# A nanobody against the quinol monooxygenase YgiN

The starting design is a nanobody that lies across several loops and the adjoining helix and strand of its target, the Actinomycetes quinol monooxygenase YgiN. All structures and binding changes here are computed predictions, not observations.

Target: MSEPVAVSARLFPDPAHLDAAVASVLAAVGGVRAEEGCEQYDPHLADDGSLLIVERWSSREALAAHDTGSAVQVLRDGLEGLMIAPAQVTVAVALD

Starting nanobody: EVQLVESGGGVVQPGGSLRLSCAASGFTISSASLYWYRQAAGIERELIASINTQGQIYYVDSVKGRFTISRDNSENTMYLQMNSLRAEDTGLYYCAALRWDSSERKYFLYWGQGTLVTVSS

Numbering is sequential along each chain. Binder S33, N52 and T53 meet the target's acidic loop at D47 and D48. Binder Y35, Y37, L109 and W111 gather around target D14, P15 and A16, while binder L47 and Y58 cover target I84. From CDR3, L98 rests on target L18, and Y107 on target L45.

1. Q54->N shortens a CDR2 side chain that only grazes target D47. Computed against the starting design, the swap is essentially flat for binding. The asparagine is just as peripheral, and the start remains the incumbent.

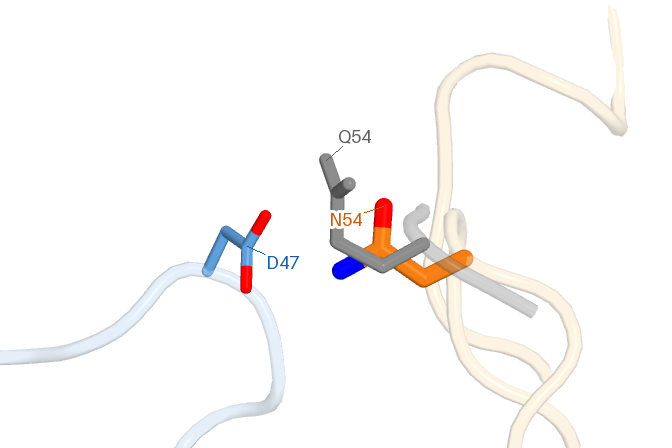
Q54->N beside target D47, with the old side chain gray, the new one orange and target residues blue. The close-ups each come from a single predicted structure, whose polar contacts are dashed; only those that persist from model to model count as bonds in the text.

2. S33->R replaces a CDR1 serine that hydrogen-bonds to the target's D47 backbone and leans on D48. In the model, it renders the binder far less sticky. No reliable pose emerges. Arginine complements the loop's charge but is probably too long to fit.

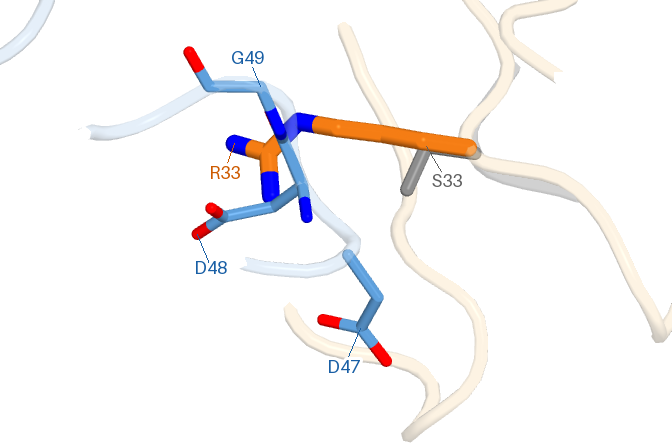
S33->R overlaid on the earlier pose, with target D47, D48 and G49.

3. L98->I alters the CDR3 leucine lying against target L18. Following the swap, the predicted complex is much less stable, and its arrangement is uncertain. Size and hydrophobicity are preserved, so branching nearer the backbone may be the trouble.

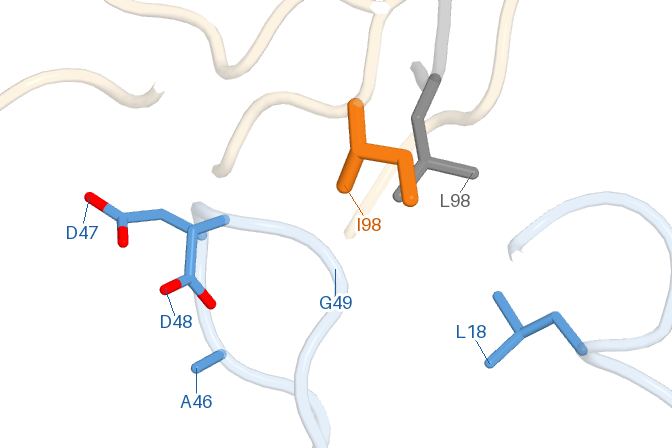
L98->I with target L18 and A46 through G49.

4. Y107->W + L109->I changes two CDR3 residues, the first touching target L45, the second target P15 and A16. Against the incumbent, the pair computes as strongly negative for binding. Without a dependable pose, I cannot separate the larger ring from the altered branching.

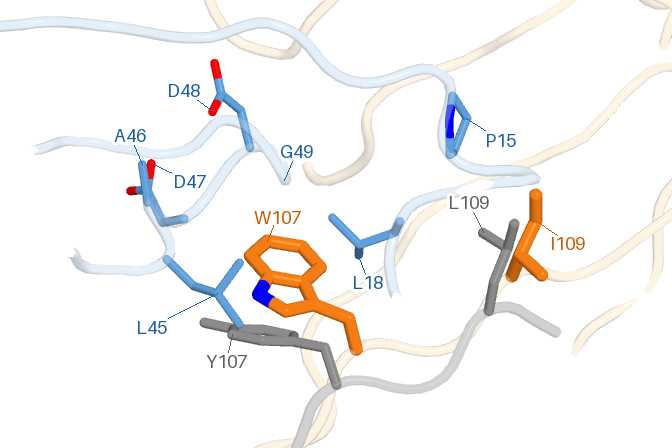
Y107->W + L109->I with target P15, L18 and L45 through G49.

5. N52->K puts lysine where a CDR2 asparagine rests on target D48. The mutant is predicted to be far less sticky, and cannot be placed with confidence. As at binder position 33, a long cation may cost more in fit than it gains in attraction.

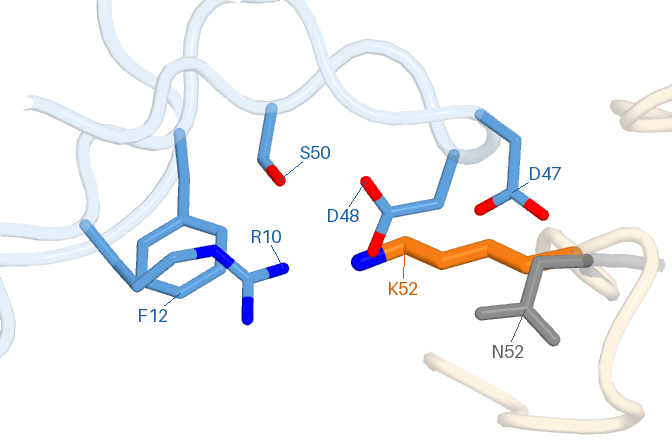
N52->K overlaid on the earlier pose, with target R10, F12, D47, D48 and S50.

6. S33->Q returns to the serine bonded to the target's D47 backbone. With glutamine there, the modelled complex is much less stable and has no settled geometry. Glutamine is neutral, which points to length as the problem it shares with arginine.

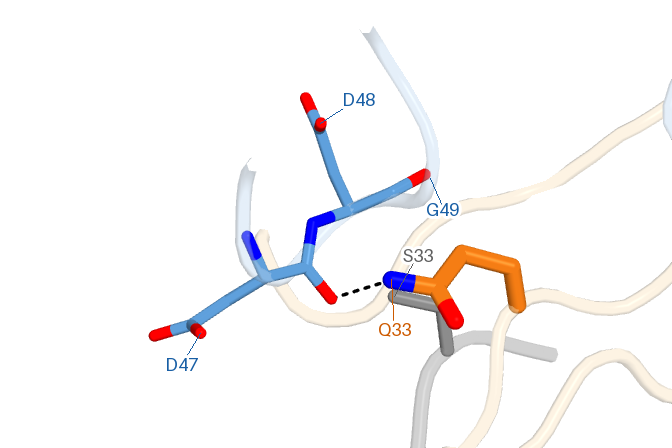
S33->Q with target D47, D48 and G49.

7. N52->S + Y58->K replaces the asparagine on target D48 and a CDR2 tyrosine that covers target I84 and bonds to its backbone. The computed result is heavily negative for binding, with no trustworthy pose. Lysine may be a poor neighbour for that isoleucine, though this mutant isolates neither swap.

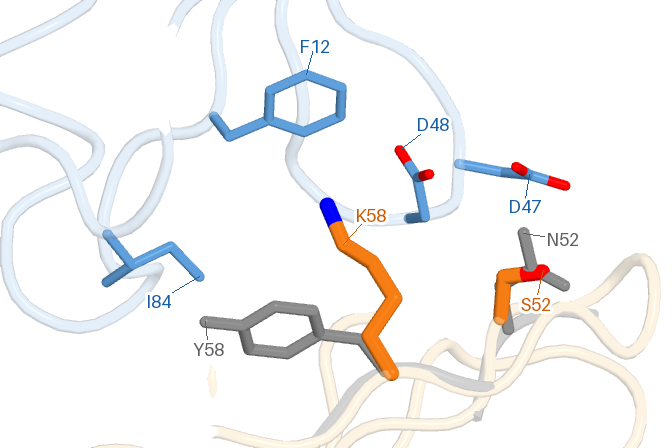
N52->S + Y58->K overlaid on the earlier pose, with target F12, D47, D48 and I84.

8. S33->N puts a short amide in place of the serine against target D47 and D48. In the model, this renders the binder stickier, and the mutant becomes the incumbent. N33 keeps both contacts. Binder K106 gains a salt bridge to target D19, and binder Y107 reaches target L18 and the A46 backbone, although binder Y35 loses its bond to the target's D48 backbone. The benefit may come from a small reseating of the interface.

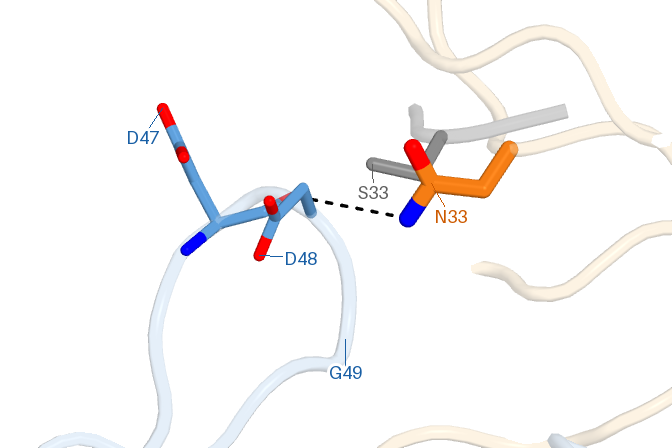
S33->N with target D47, D48 and G49.

9. T53->I + Y58->M changes a threonine that now only brushes target D47 and the tyrosine bonded to the target's I84 backbone. Following these CDR2 swaps, the predicted complex is more stable, and both are carried forward. I53 sits against target D47, while M58 gives up the bond and scarcely reaches target I84. Closer packing could contribute, but the credit belongs to the pair.

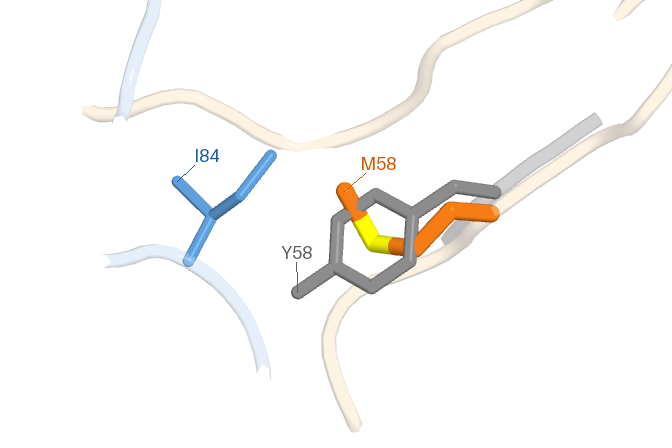
Y58->M beside target I84.

10. Y107->T removes a ring that now contacts target L18, L45 and G49, from a residue bonded to the target backbone at A46 and D47. Computed against the incumbent, it is sharply negative for binding. No convincing pose remains, presumably because threonine cannot span that surface.

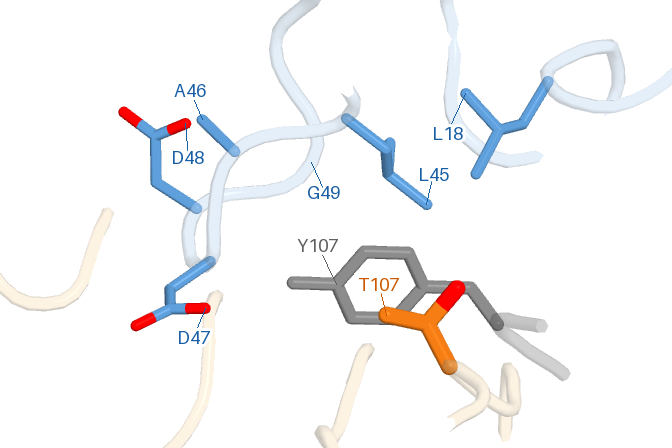
Y107->T with target L18 and L45 through G49.

11. N33->S reverts the asparagine that holds the target's D47 backbone and touches D48. The binder is predicted to become far less sticky. Serine bonds to the target's D48 backbone instead, and binder W100 leaves target L45. New CDR2 contacts with target D47, D48 and I84 do not compensate, suggesting that asparagine helps set how the binder sits.

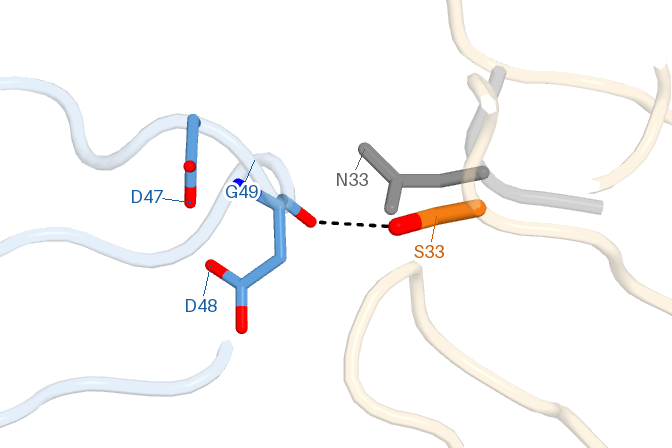
N33->S with target D47, D48 and G49.

12. Y107->D substitutes a carboxylate for the ring bridging target L18 and L45. Afterwards the modelled complex is far less stable, its pose unresolved. A short anion probably suits neither those leucines nor the target's nearby aspartates.

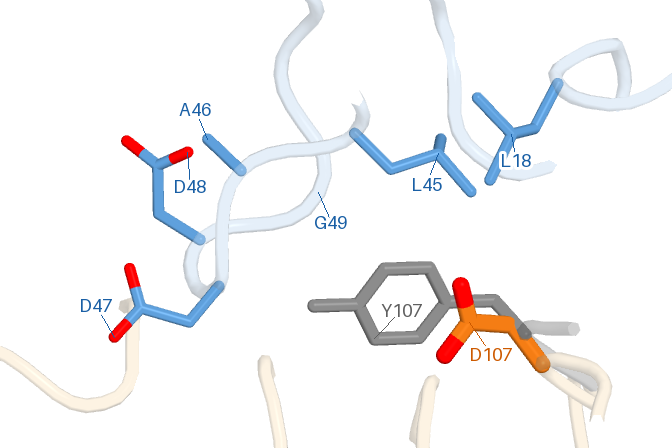
Y107->D overlaid on the earlier pose, with target L18 and L45 through G49.

13. W100->I trims a CDR3 tryptophan resting on target L45. The swap computes as positive for binding and joins the incumbent. I100 touches both L45 and D47 on the target. Binder Y107 trades its two bonds to the target backbone for one to target D19, which loses its salt bridge with binder K106. The compact side chain may let CDR3 settle more comfortably.

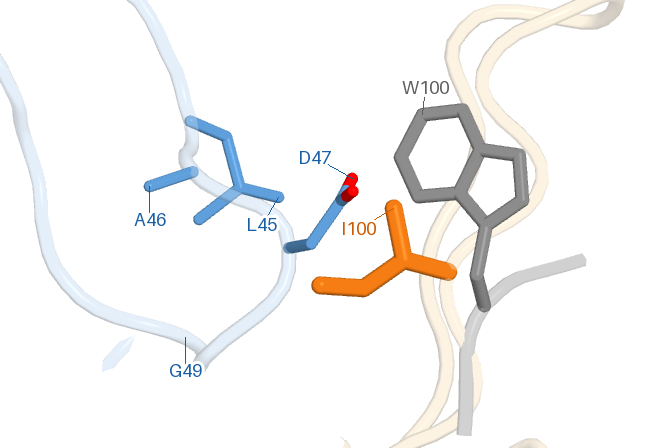
W100->I with target L45, A46, D47 and G49.

14. I100->E introduces an acid where isoleucine meets target L45 and D47. In the model, it leaves the binder much less sticky. Glutamate finds no lasting partner, and binder Y107 lets go of target L18 and D19 while bonding to D47. Lost hydrophobic packing and repulsion from the acidic loop are likely causes.

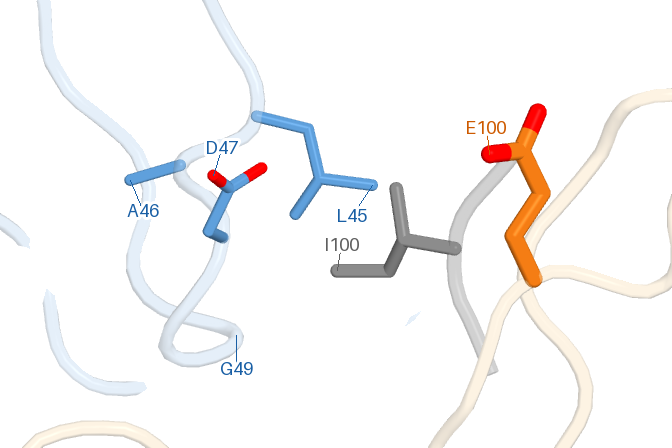
I100->E with target L45, A46, D47 and G49.

15. N52->S + I100->F alters the asparagine on target D48 and the isoleucine on target L45 and D47. Following the pair, the predicted complex is less stable. S52 keeps its contact, but F100 makes no persistent one, and binder Y107 shifts its bonding from target D19 back to the A46 and D47 backbone. The phenylalanine looks the likelier cause.

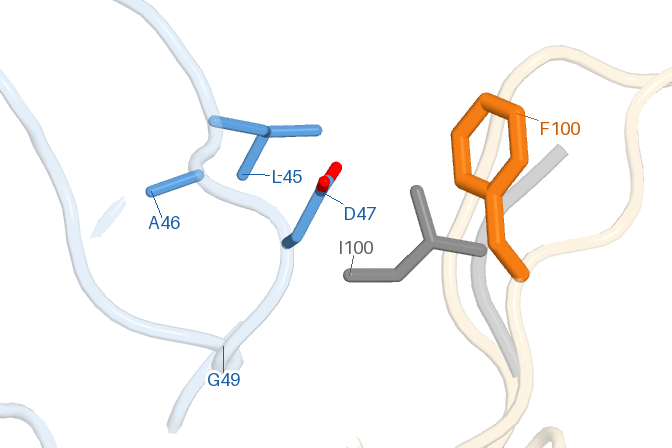
I100->F with target L45, A46, D47 and G49.

16. N52->S + I53->T shrinks the residues against target D48 and D47, respectively. Computed against the incumbent, the mutant is about flat for binding and is not kept. S52 still touches target D48, while T53 hardly reaches D47. Unless the swaps offset each other, both positions have some latitude.

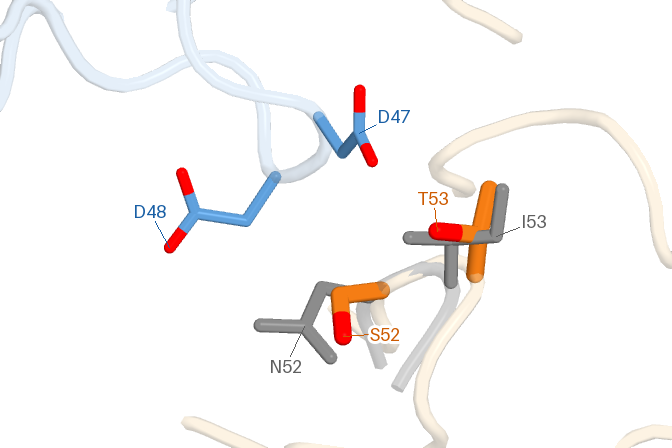
N52->S + I53->T with target D47 and D48.

17. I53->H + Y107->E replaces the isoleucine on target D47 and the tyrosine that lies across target L18, V22 and L45 and bonds to D19. The modelled binder is far less sticky. H53 preserves its contact, whereas E107 retains only target L18 and brings like charge near target D19. I suspect the glutamate, although it is not tested alone.

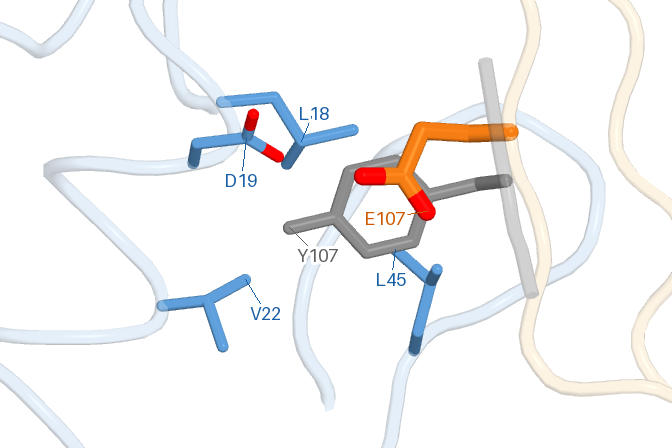
Y107->E with target L18, D19, V22 and L45.

The best design is mutant 13, carrying S33->N + T53->I + Y58->M + W100->I. It is predicted to bind far better than the start, with a confidently modelled interface.

Final nanobody: EVQLVESGGGVVQPGGSLRLSCAASGFTISSANLYWYRQAAGIERELIASINIQGQIMYVDSVKGRFTISRDNSENTMYLQMNSLRAEDTGLYYCAALRIDSSERKYFLYWGQGTLVTVSS

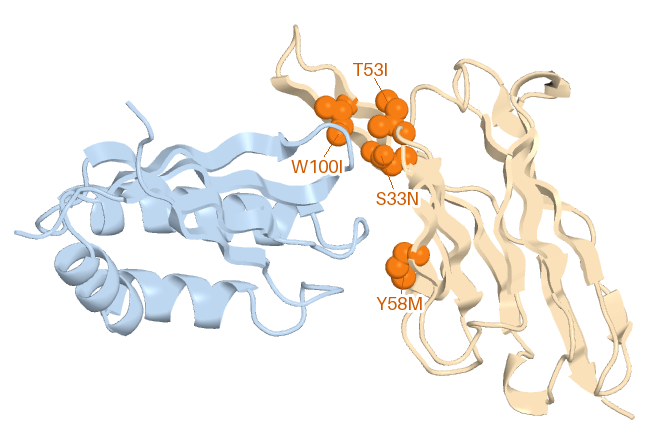
The final complex, with the target pale blue, the binder pale orange and side chains that differ from the start as orange spheres.

The predictions favor a binder that meets this target's acidic loop with compact, neutral side chains and covers its leucines with hydrophobic ones. That means asparagine at binder position 33, bonded to the target's D47 backbone, leucine at 98 against target L18, and isoleucine at 100 against target L45 and D47. Binder position 107 is best served by tyrosine, which spans target L18, V22 and L45 while hydrogen-bonding to D19.

In CDR2, I53 and M58 are favored as a pair, although S52 with T53 does about as well once M58 is present. Binder Y35, Y37, E44, L109 and W111 hold the target's D14 to H17 loop, and binder L47 covers target I84, but none was varied alone.

The predictions argue against long side chains at binder position 33, lysine at 52, isoleucine at 98, acids at 100 or 107, and shrinking Y107. The target's acidic loop invites a positive charge, yet neither cation tried beside it improves predicted binding.